# Nanobody mutations at an interface with HypA

The target was the hydrogenase maturation factor HypA from Fastidiosibacteraceae.

Target sequence: MHEFSLCQSVITIVLDKAKSMGYEAQAVRQIELGVGQLAGVDIESMRFWFPVAAKDTPLVQSILNIAIKPAWAHCLTCTHDYQLSRFYDACPKCQSHDKEILTGQDMLVEKIEFVTSE

Starting nanobody, numbered sequentially along the chain: QVQLVESGGGSVQAGGSLRLSCAASGNTFSIYAMGWFRQAPGKEREGVAALIIGDGSTYYADSVKGRFTVSLDNAKNTVYLQMNSLKPEDTALYYCAARLSGGVKRFLRPPIYDYWGQGTQVTVSA

Co-folded model of the target and the binder:
């Protein structure tokens, strides 16, 4: 299950970042995950598998929030930057398919919210 | 969220210097790169300079190479743009921007940046 493995990776990243920031892992309340439009990730599958992946970890009570990030390309023919939803989308200005993807192909933990002192 | 606040703009005569500051606050642990952009009236926003936080690599638009220097103060979470030998063509609203992740190219292209400041005006008179 591709998304289950991605959830495990997110958990590892969050635990490492919490430690480097000086927080106890159990203090993590919410995780803000940015997922690129072209990342090849099924968002609903991520939401389904996250509590399963987190069950036997310190993140068992944390909440995963996911935001989809737009993908952008730089046209190598006319230099126009344009938003795209599919790899095959052509430059809207010159209709060239010759492009370089600028962003929107990856997944990133953007923010970790911690419980305040209790 | 990351908040970016620019400062240091103002008016100066041609040949003068200014130093812009961009203070980053909030959840800054994931900032990968910082960029400076500018927009003159009637023109598109253009990249000026960029800095990669992890290794200190810098990138400059051809129009500012040798005159502008981008630098970082990690202790203050602040990026600077030192602008020397200013020209009237440098007149613009200058923006600071932050990119949260690696795996990108073309650090002077606006769409790769996730957070933007409100801008600070630089005016260079002849």
């Amino acid at each position: 299950m591709h998304e289950f493995s991605l959830c495990q990776s997110v958990i590892t990243i969050v635990l490492d970042k919490a430690k480097s920031m000086g927080y106890e892992a159990q203090a993590v309340r919410q995780i803000e995950l940015g997922v690129g439009q072209l990342a090849g990730v099924d968002i609903e599958s991520m939401r389904f598998w996250f509590p399963v992946a987190a069950k036997d970890t310190p993140l068992v009570q944390s909440i995963l929030n996911i935001a989809i990030k737009p993908a952008w390309a730089h046209c190598l023919t006319c230099t126009h930057d344009y938003q795209l939803s599919r790899f095959y989308d052509a430059c809207p200005k010159c209709q060239s398919h010759d492009k370089e993807i600028l962003t929107g192909q990856d997944m990133l933990v953007e923010k970790i919210e911690f419980v305040t002192s209790e | 969220q990351v908040q970016l606040v620019e400062s240091g703009g103002g008016s100066v005569q041609a040949g003068g210097s200014l130093r812009l500051s961009c203070a980053a606050s909030g959840n800054t642990f994931s900032i990968y790169a910082m960029g400076w952009f500018r927009q003159a009236p009637g023109k598109e926003r253009e990249g000026v300079a960029a800095l990669i936080i992890g290794d200190g690599s810098t990138y400059y638009a051809d129009s500012v190479k040798g005159r502008f220097t981008v630098s970082l103060d990690n202790a203050k979470n602040t990026v600077y743009l030192q602008m020397n030998s200013l020209k009237p063509e440098d007149t613009a609203l200058y923006y600071c921007a932050a990119r949260l992740s690696g795996g990108v190219k073309r650090f002077l292209r606006p769409p790769i940046y996730d957070y933007w400041g409100q801008g600070t005006q630089v005016t260079v008179s002849a």

All structures and outcomes here are model predictions, and none was tested experimentally.

## CDR3 and the target strand around Leu102

Candidate 1, p.Gly102Thr/p.Val104Thr, was predicted to be advantageous and became the template. In CDR3, Val104 had only grazed target Leu102, whereas Thr104 packed against it and hydrogen-bonded to target Glu100. Threonine resembles valine in shape but offers a hydroxyl, which plausibly suited this mixed acidic and hydrophobic patch. Binder position 102 still only brushed target Asp106. Neither mutation was tested alone.

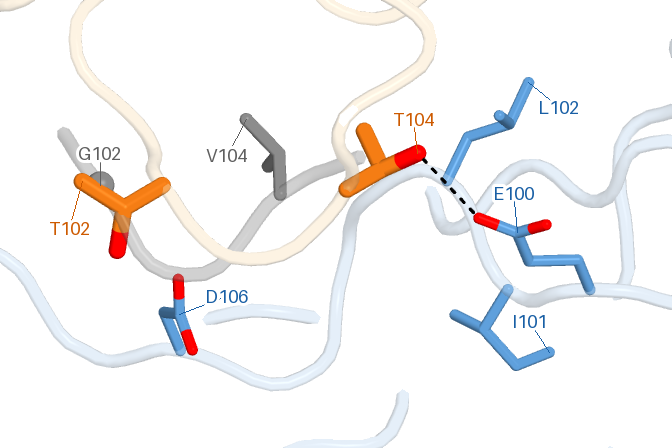
Binder p.Gly102Thr/p.Val104Thr, with old side chains gray, new ones orange, and target Glu100, Ile101, Leu102 and Asp106 blue. Throughout, dashed lines are the polar contacts of just the one model drawn; the description keeps to bonds found in a majority of the models.

Candidate 2, p.Ala33Ser/p.Thr104Pro, was expected to reduce affinity sharply. Pro104 lay against target Glu100, Ile101 and Leu102 but could not donate the hydrogen bond, and its ring may have constrained the loop. Position 33 in CDR1 made no stable target contact either way, although an indirect effect remained possible.

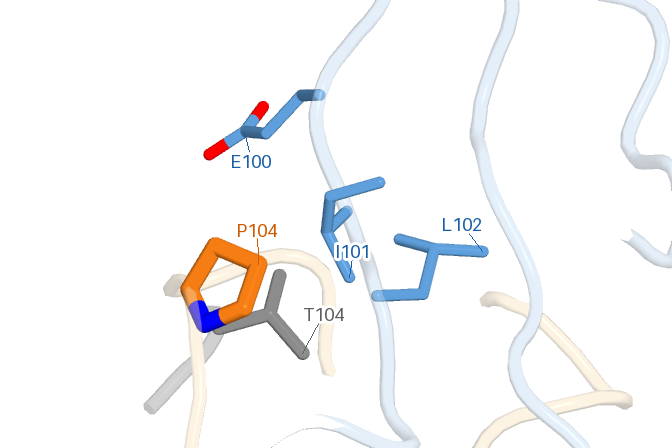
Binder p.Thr104Pro with target Glu100, Ile101 and Leu102.

With p.Pro111Trp in candidate 3, the modelled interaction got much weaker. The tryptophan kept proline's packing on target Trp72 and Asp81 and added a hydrogen bond to Asp81. However, binder Thr104 lost its contacts and binder Leu100 left target Glu110. Despite new contacts near the binder's N-terminus and in CDR1, replacing the compact ring appeared to unsettle CDR3.

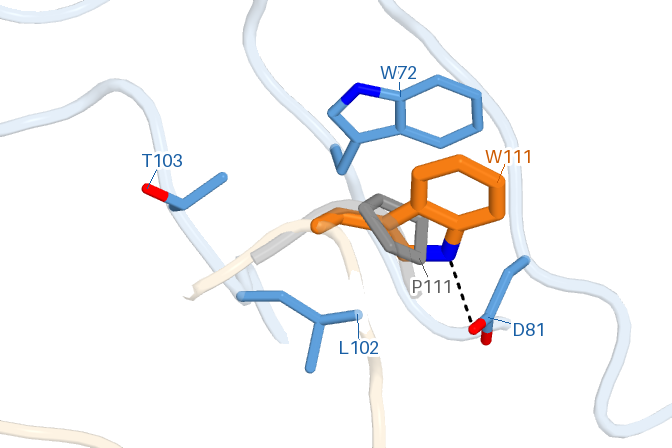
Binder p.Pro111Trp with target Trp72, Asp81, Leu102 and Thr103.

## CDR1 and CDR3 from target Asp81 to Ile112

Candidate 4, p.Ser30Asn/p.Leu100Ser, was inferior by the score. Asn30 in CDR1 improved on serine's glancing contacts, packing on target Leu108 and hydrogen-bonding to the backbone of target Val109. In CDR3, Ser100 gave up leucine's packing on target Glu110. The lost hydrophobic bulk may have outweighed the new bond.

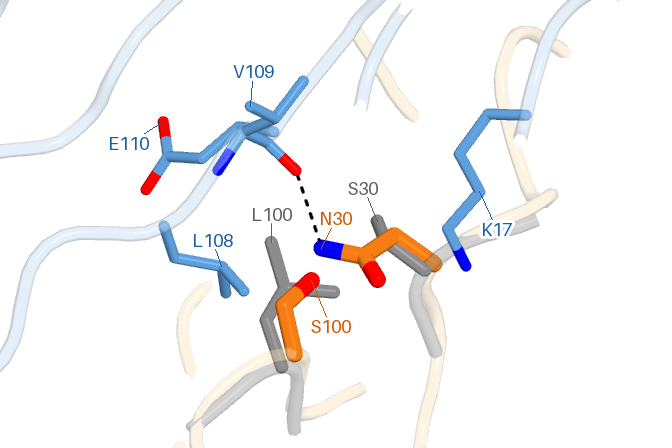
Binder p.Ser30Asn/p.Leu100Ser with target Lys17, Leu108, Val109 and Glu110.

Candidate 5, p.Phe29Leu/p.Arg109Tyr, was far less likely to bind, by the model, which found no reliable pose. In the template, Phe29 of CDR1 had rested on target Lys17 and Ile112, while Arg109 of CDR3 had formed a salt bridge with target Asp81 and packed on target Leu102. Losing the aromatic ring, the positive charge or both could have been responsible.

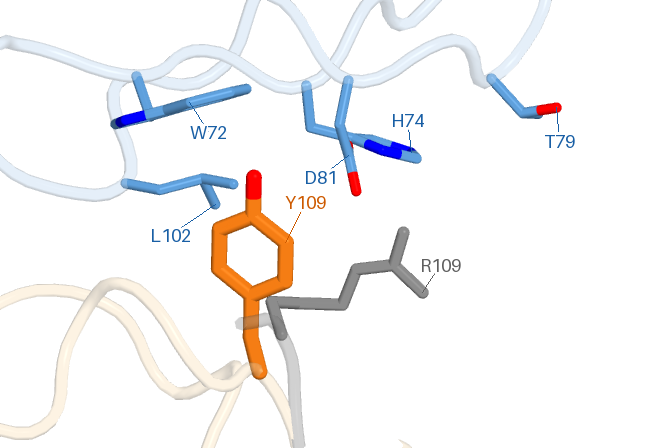
Binder p.Arg109Tyr with target Trp72, His74, Thr79, Asp81 and Leu102.

In candidate 6, p.Asn27Asp/p.Ser101Gly was predicted to be tolerated, scoring about level with the template, which stayed in place. Asp27 turned a marginal CDR1 contact into a salt bridge with target Lys111. Binder position 101 hardly engaged the target as either serine or glycine. Binder Arg99 gained a hydrogen bond to target Thr103 while binder Thr104 lost its contacts, so gains and losses may have cancelled.

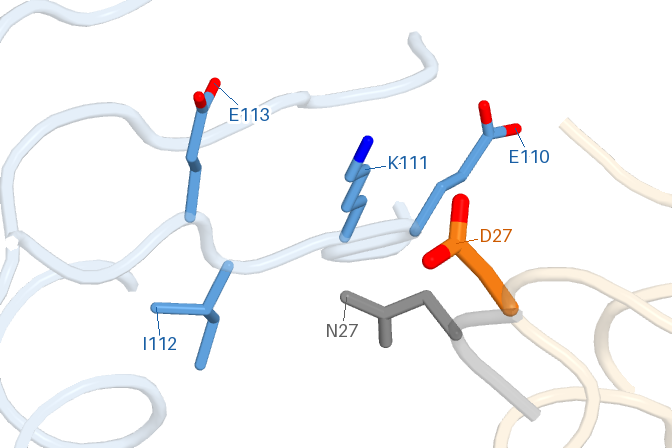
Binder p.Asn27Asp with target Glu110, Lys111, Ile112 and Glu113.

The lone mutation p.Pro111Val in candidate 7 was predicted to be damaging. Valine preserved the packing on target Trp72 and Asp81, but the hydrogen bond from binder Thr104 to target Glu100 disappeared, as it had with tryptophan. This suggested that proline helped set the shape of CDR3.

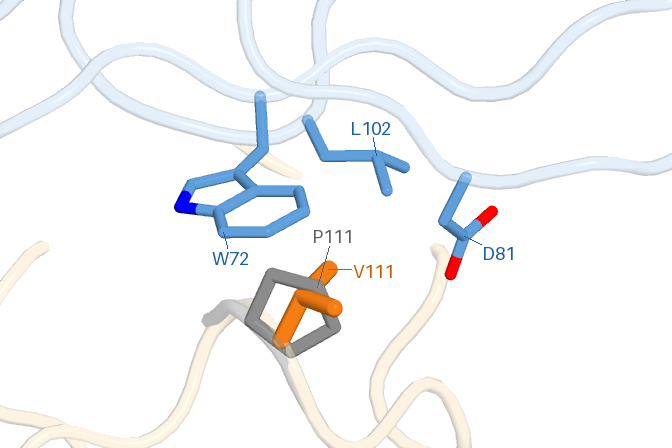
Binder p.Pro111Val with target Trp72, Asp81 and Leu102.

## The target surface around Leu108 and Glu110

Candidate 8, p.Ser30Ala/p.Gly54Ser, was superior by the score and became the template. Ala30 settled against target Glu110, which serine had only skimmed, perhaps because a small nonpolar group fitted there more easily. Position 54 in CDR2 had no lasting target contact before or after. These modest changes did not establish which mutation mattered.

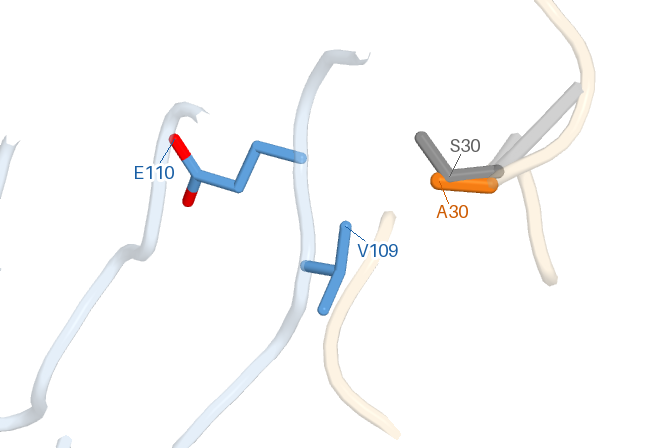
Binder p.Ser30Ala with target Val109 and Glu110.

Candidate 9 added p.Ser101Tyr, which was expected to enhance affinity and was carried into the template. Serine had scarcely reached the target. Tyrosine packed against target Lys69, Asp106, Met107, Leu108 and Glu110, and hydrogen-bonded to target Glu110 and the backbone of target Gly34. A broad ring with a polar tip apparently suited this surface, covering its nonpolar parts while reaching hydrogen-bond partners.

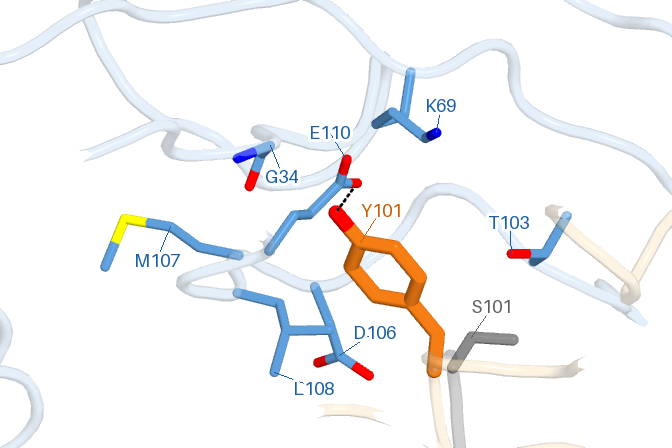
Binder p.Ser101Tyr with target Gly34, Lys69, Thr103, Asp106, Met107, Leu108 and Glu110.

For candidate 10, p.Ala30His/p.Arg109Gly, the modelled interaction got far weaker, and no dependable pose emerged. Glycine removed the side chain that had paired with target Asp81 and lain against target Leu102. Histidine might also have crowded target Val109 and Glu110, which Ala30 only brushed in this template.

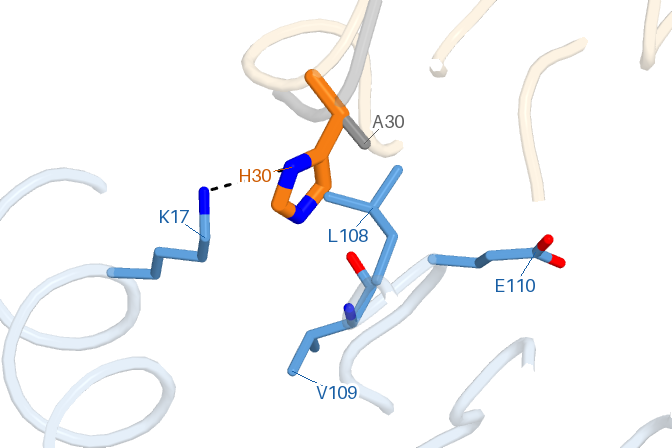
Binder p.Ala30His with target Lys17, Leu108, Val109 and Glu110.

Candidate 11, p.Phe29Asp/p.Leu100Gly, was predicted to be severely damaging. Phe29 had covered target Lys17, Met21, Glu110, Lys111 and Ile112, and binder Leu100 had packed on target Leu108 and Glu110. Neither replacement held a stable contact. The pose shifted, and binder Tyr101 lost target Gly34 and Lys69, suggesting that one or both hydrophobic side chains had positioned the nanobody.

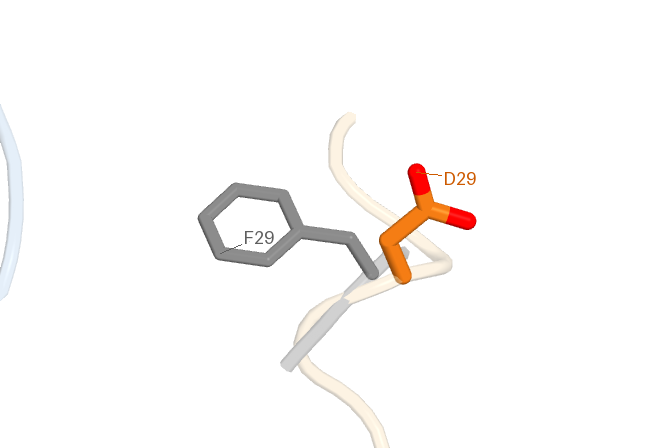
Binder p.Phe29Asp, with the old binder laid onto the new pose and no target residue near enough to draw.

Candidate 12, p.Tyr101Leu/p.Arg109Glu, was much less likely to bind, by the model, and could not be placed with confidence. Leucine lacked the ring and hydroxyl that had engaged target Gly34 and Glu110. Glutamate put a negative charge where arginine had paired with target Asp81, probably exchanging attraction for repulsion.

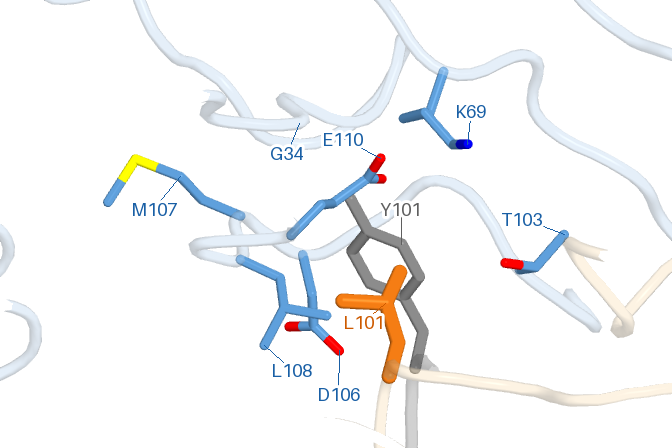
Binder p.Tyr101Leu, laid onto the earlier design's pose, with target Gly34, Lys69, Asp106, Leu108 and Glu110.

The pair p.Asn27Trp/p.Tyr101Lys in candidate 13 was expected to reduce affinity. Trp27 lost asparagine's contact with target Lys111, although neighbouring binder Thr28 picked up target Lys17, Met21 and Lys111. Lys101 retained only target Leu108 and formed no salt bridge with the nearby acids, so charge seemed a poor substitute for the ring. Binder Asp114 also lost its salt bridge with target Lys69.

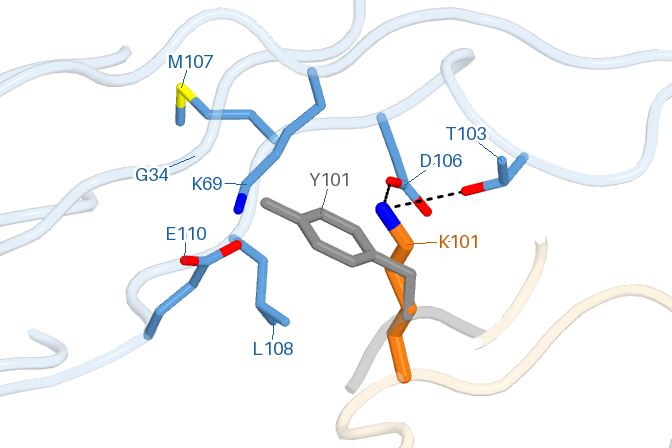
Binder p.Tyr101Lys with target Gly34, Lys69, Asp106, Leu108 and Glu110.

Candidate 14 carried only p.Tyr101Val and was far inferior by the score. Valine reached only target Leu108 and made neither of tyrosine's hydrogen bonds. Binder Phe29 also left target Ile112, and the salt bridge from binder Asp114 to target Lys69 broke. This single change isolated tyrosine's importance and suggested that hydrophobicity without reach was insufficient.

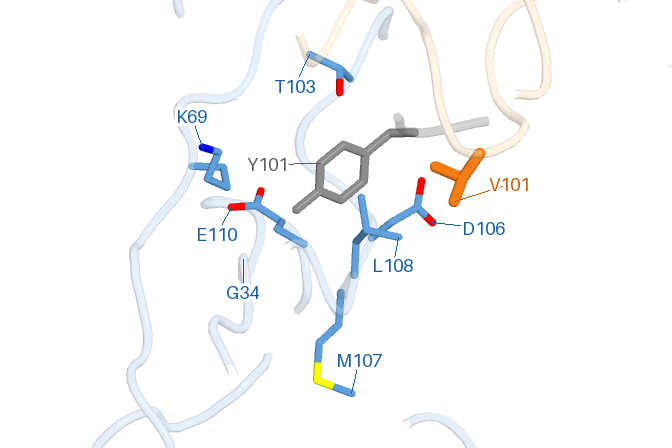
Binder p.Tyr101Val with target Gly34, Lys69, Asp106, Leu108 and Glu110.

## The CDR1 edge and the CDR3 loop

With p.Asn27Asp/p.Thr102Gly in candidate 15, the modelled interaction weakened greatly. Asp27 still packed on target Lys111, this time without a salt bridge, and Gly102 grazed target Asp106 as threonine had. These contacts explained little. Elsewhere, binder Phe29 lost target Lys111 and Ile112, and binder Tyr101 stopped packing on target Glu110. Since Asp27 had been tolerated in candidate 6, glycine's flexibility was a possible but unproven cause.

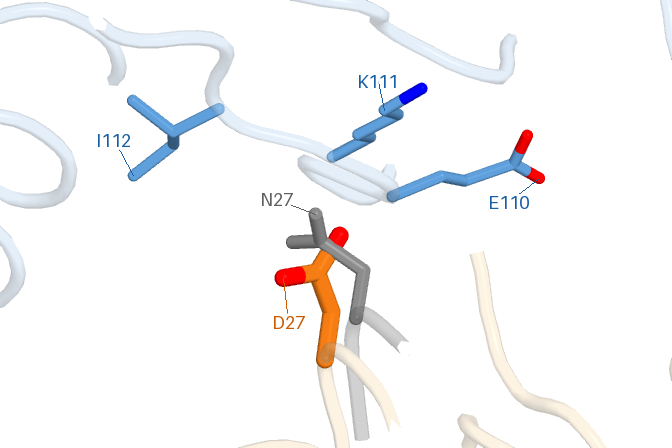
Binder p.Asn27Asp with target Glu110, Lys111 and Ile112.

Candidate 16, p.Thr104Met/p.Pro111His, was predicted to be strongly damaging. Met104 lost the hydrogen bond to target Glu100 and only brushed target Leu102. His111 kept target Trp72 but lost target Asp81. Neighbouring contacts rearranged, with binder Lys105 packing on target Glu100 in place of binder Arg106, consistent with a reshaped loop.

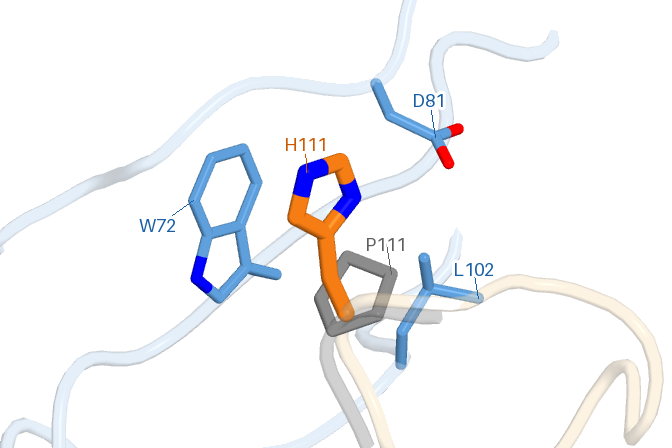
Binder p.Pro111His with target Trp72, Asp81 and Leu102.

Candidate 17, p.Tyr101Ser/p.Thr104Val, restored two starting residues and was expected to reduce affinity substantially. Ser101 held only target Leu108, while Val104 had no hydroxyl to offer target Glu100. New hydrogen bonds from binder Arg99 to target Thr103, and between the backbones of binder Lys105 and target Leu102, apparently could not compensate.

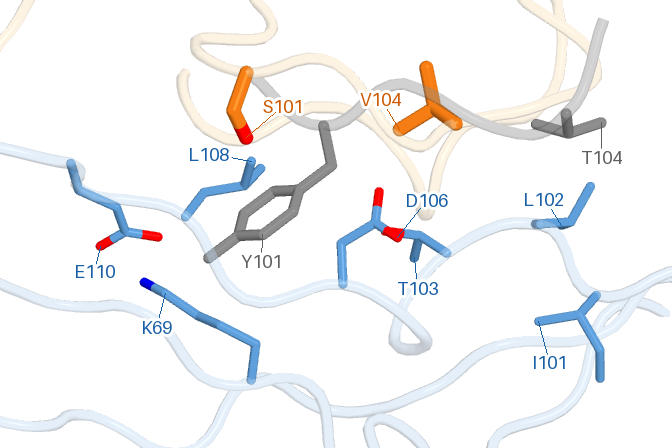
Binder p.Tyr101Ser/p.Thr104Val with target Lys69, Leu102, Thr103, Asp106, Leu108 and Glu110.

Candidate 18, p.Leu100Pro/p.Pro111Val, was far less likely to bind, by the model. Pro100 kept target Leu108 but lost target Glu110. Val111 again preserved local packing while binder Thr104 lost its hydrogen bond. The drop exceeded that from valine alone on an earlier template, hinting that Pro100 added a cost.

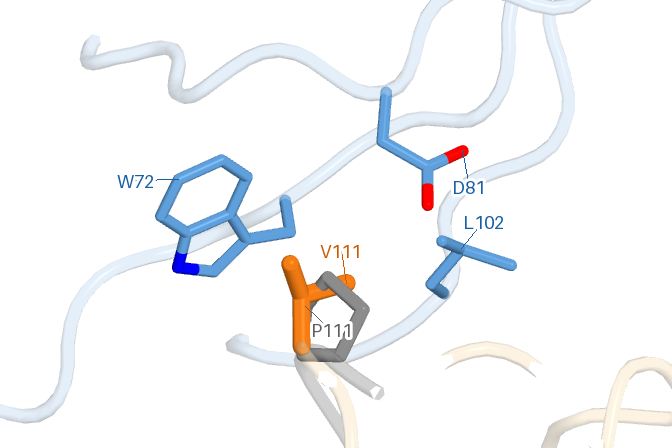
Binder p.Pro111Val with target Trp72, Asp81 and Leu102.

## The resulting interface

The best design was candidate 9, carrying p.Ser30Ala/p.Gly54Ser/p.Ser101Tyr/p.Gly102Thr/p.Val104Thr. It was far superior to the starting nanobody by the score, and its interface was predicted with confidence.

Final sequence: QVQLVESGGGSVQAGGSLRLSCAASGNTFAIYAMGWFRQAPGKEREGVAALIISDGSTYYADSVKGRFTVSLDNAKNTVYLQMNSLKPEDTALYYCAARLYTGTKRFLRPPIYDYWGQGTQVTVSA

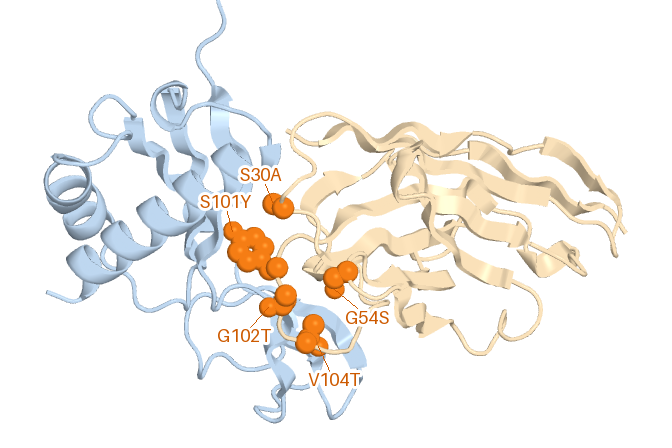
The whole final complex, with the target pale blue, the binder pale orange and side chains that differ from the start as orange spheres.

The predictions most clearly favored tyrosine at binder position 101, covering the surface around target Leu108 and hydrogen-bonding to target Gly34 and Glu110. They also favored proline at binder position 111, against target Trp72 and Asp81.

Paired mutations gave less direct support for four other binder residues: aromatic Phe29 over target Met21 and Ile112, hydrophobic Leu100 on target Leu108 and Glu110, small polar Thr104 beside target Glu100, and positive Arg109 opposite target Asp81. Binder Arg106 and Asp114, never mutated, formed salt bridges with target Glu100 and Lys69, respectively. Binder Ala30, Ser54 and Thr102 belonged to favored pairs, but their individual roles remained unresolved.

The predictions argued against trimming the large contact side chains, removing or reversing the charge of binder Arg109, or replacing binder Pro111. An extra hydrogen bond or salt bridge brought no predicted benefit in candidates 3, 4 and 6, each of which gave up existing CDR3 packing.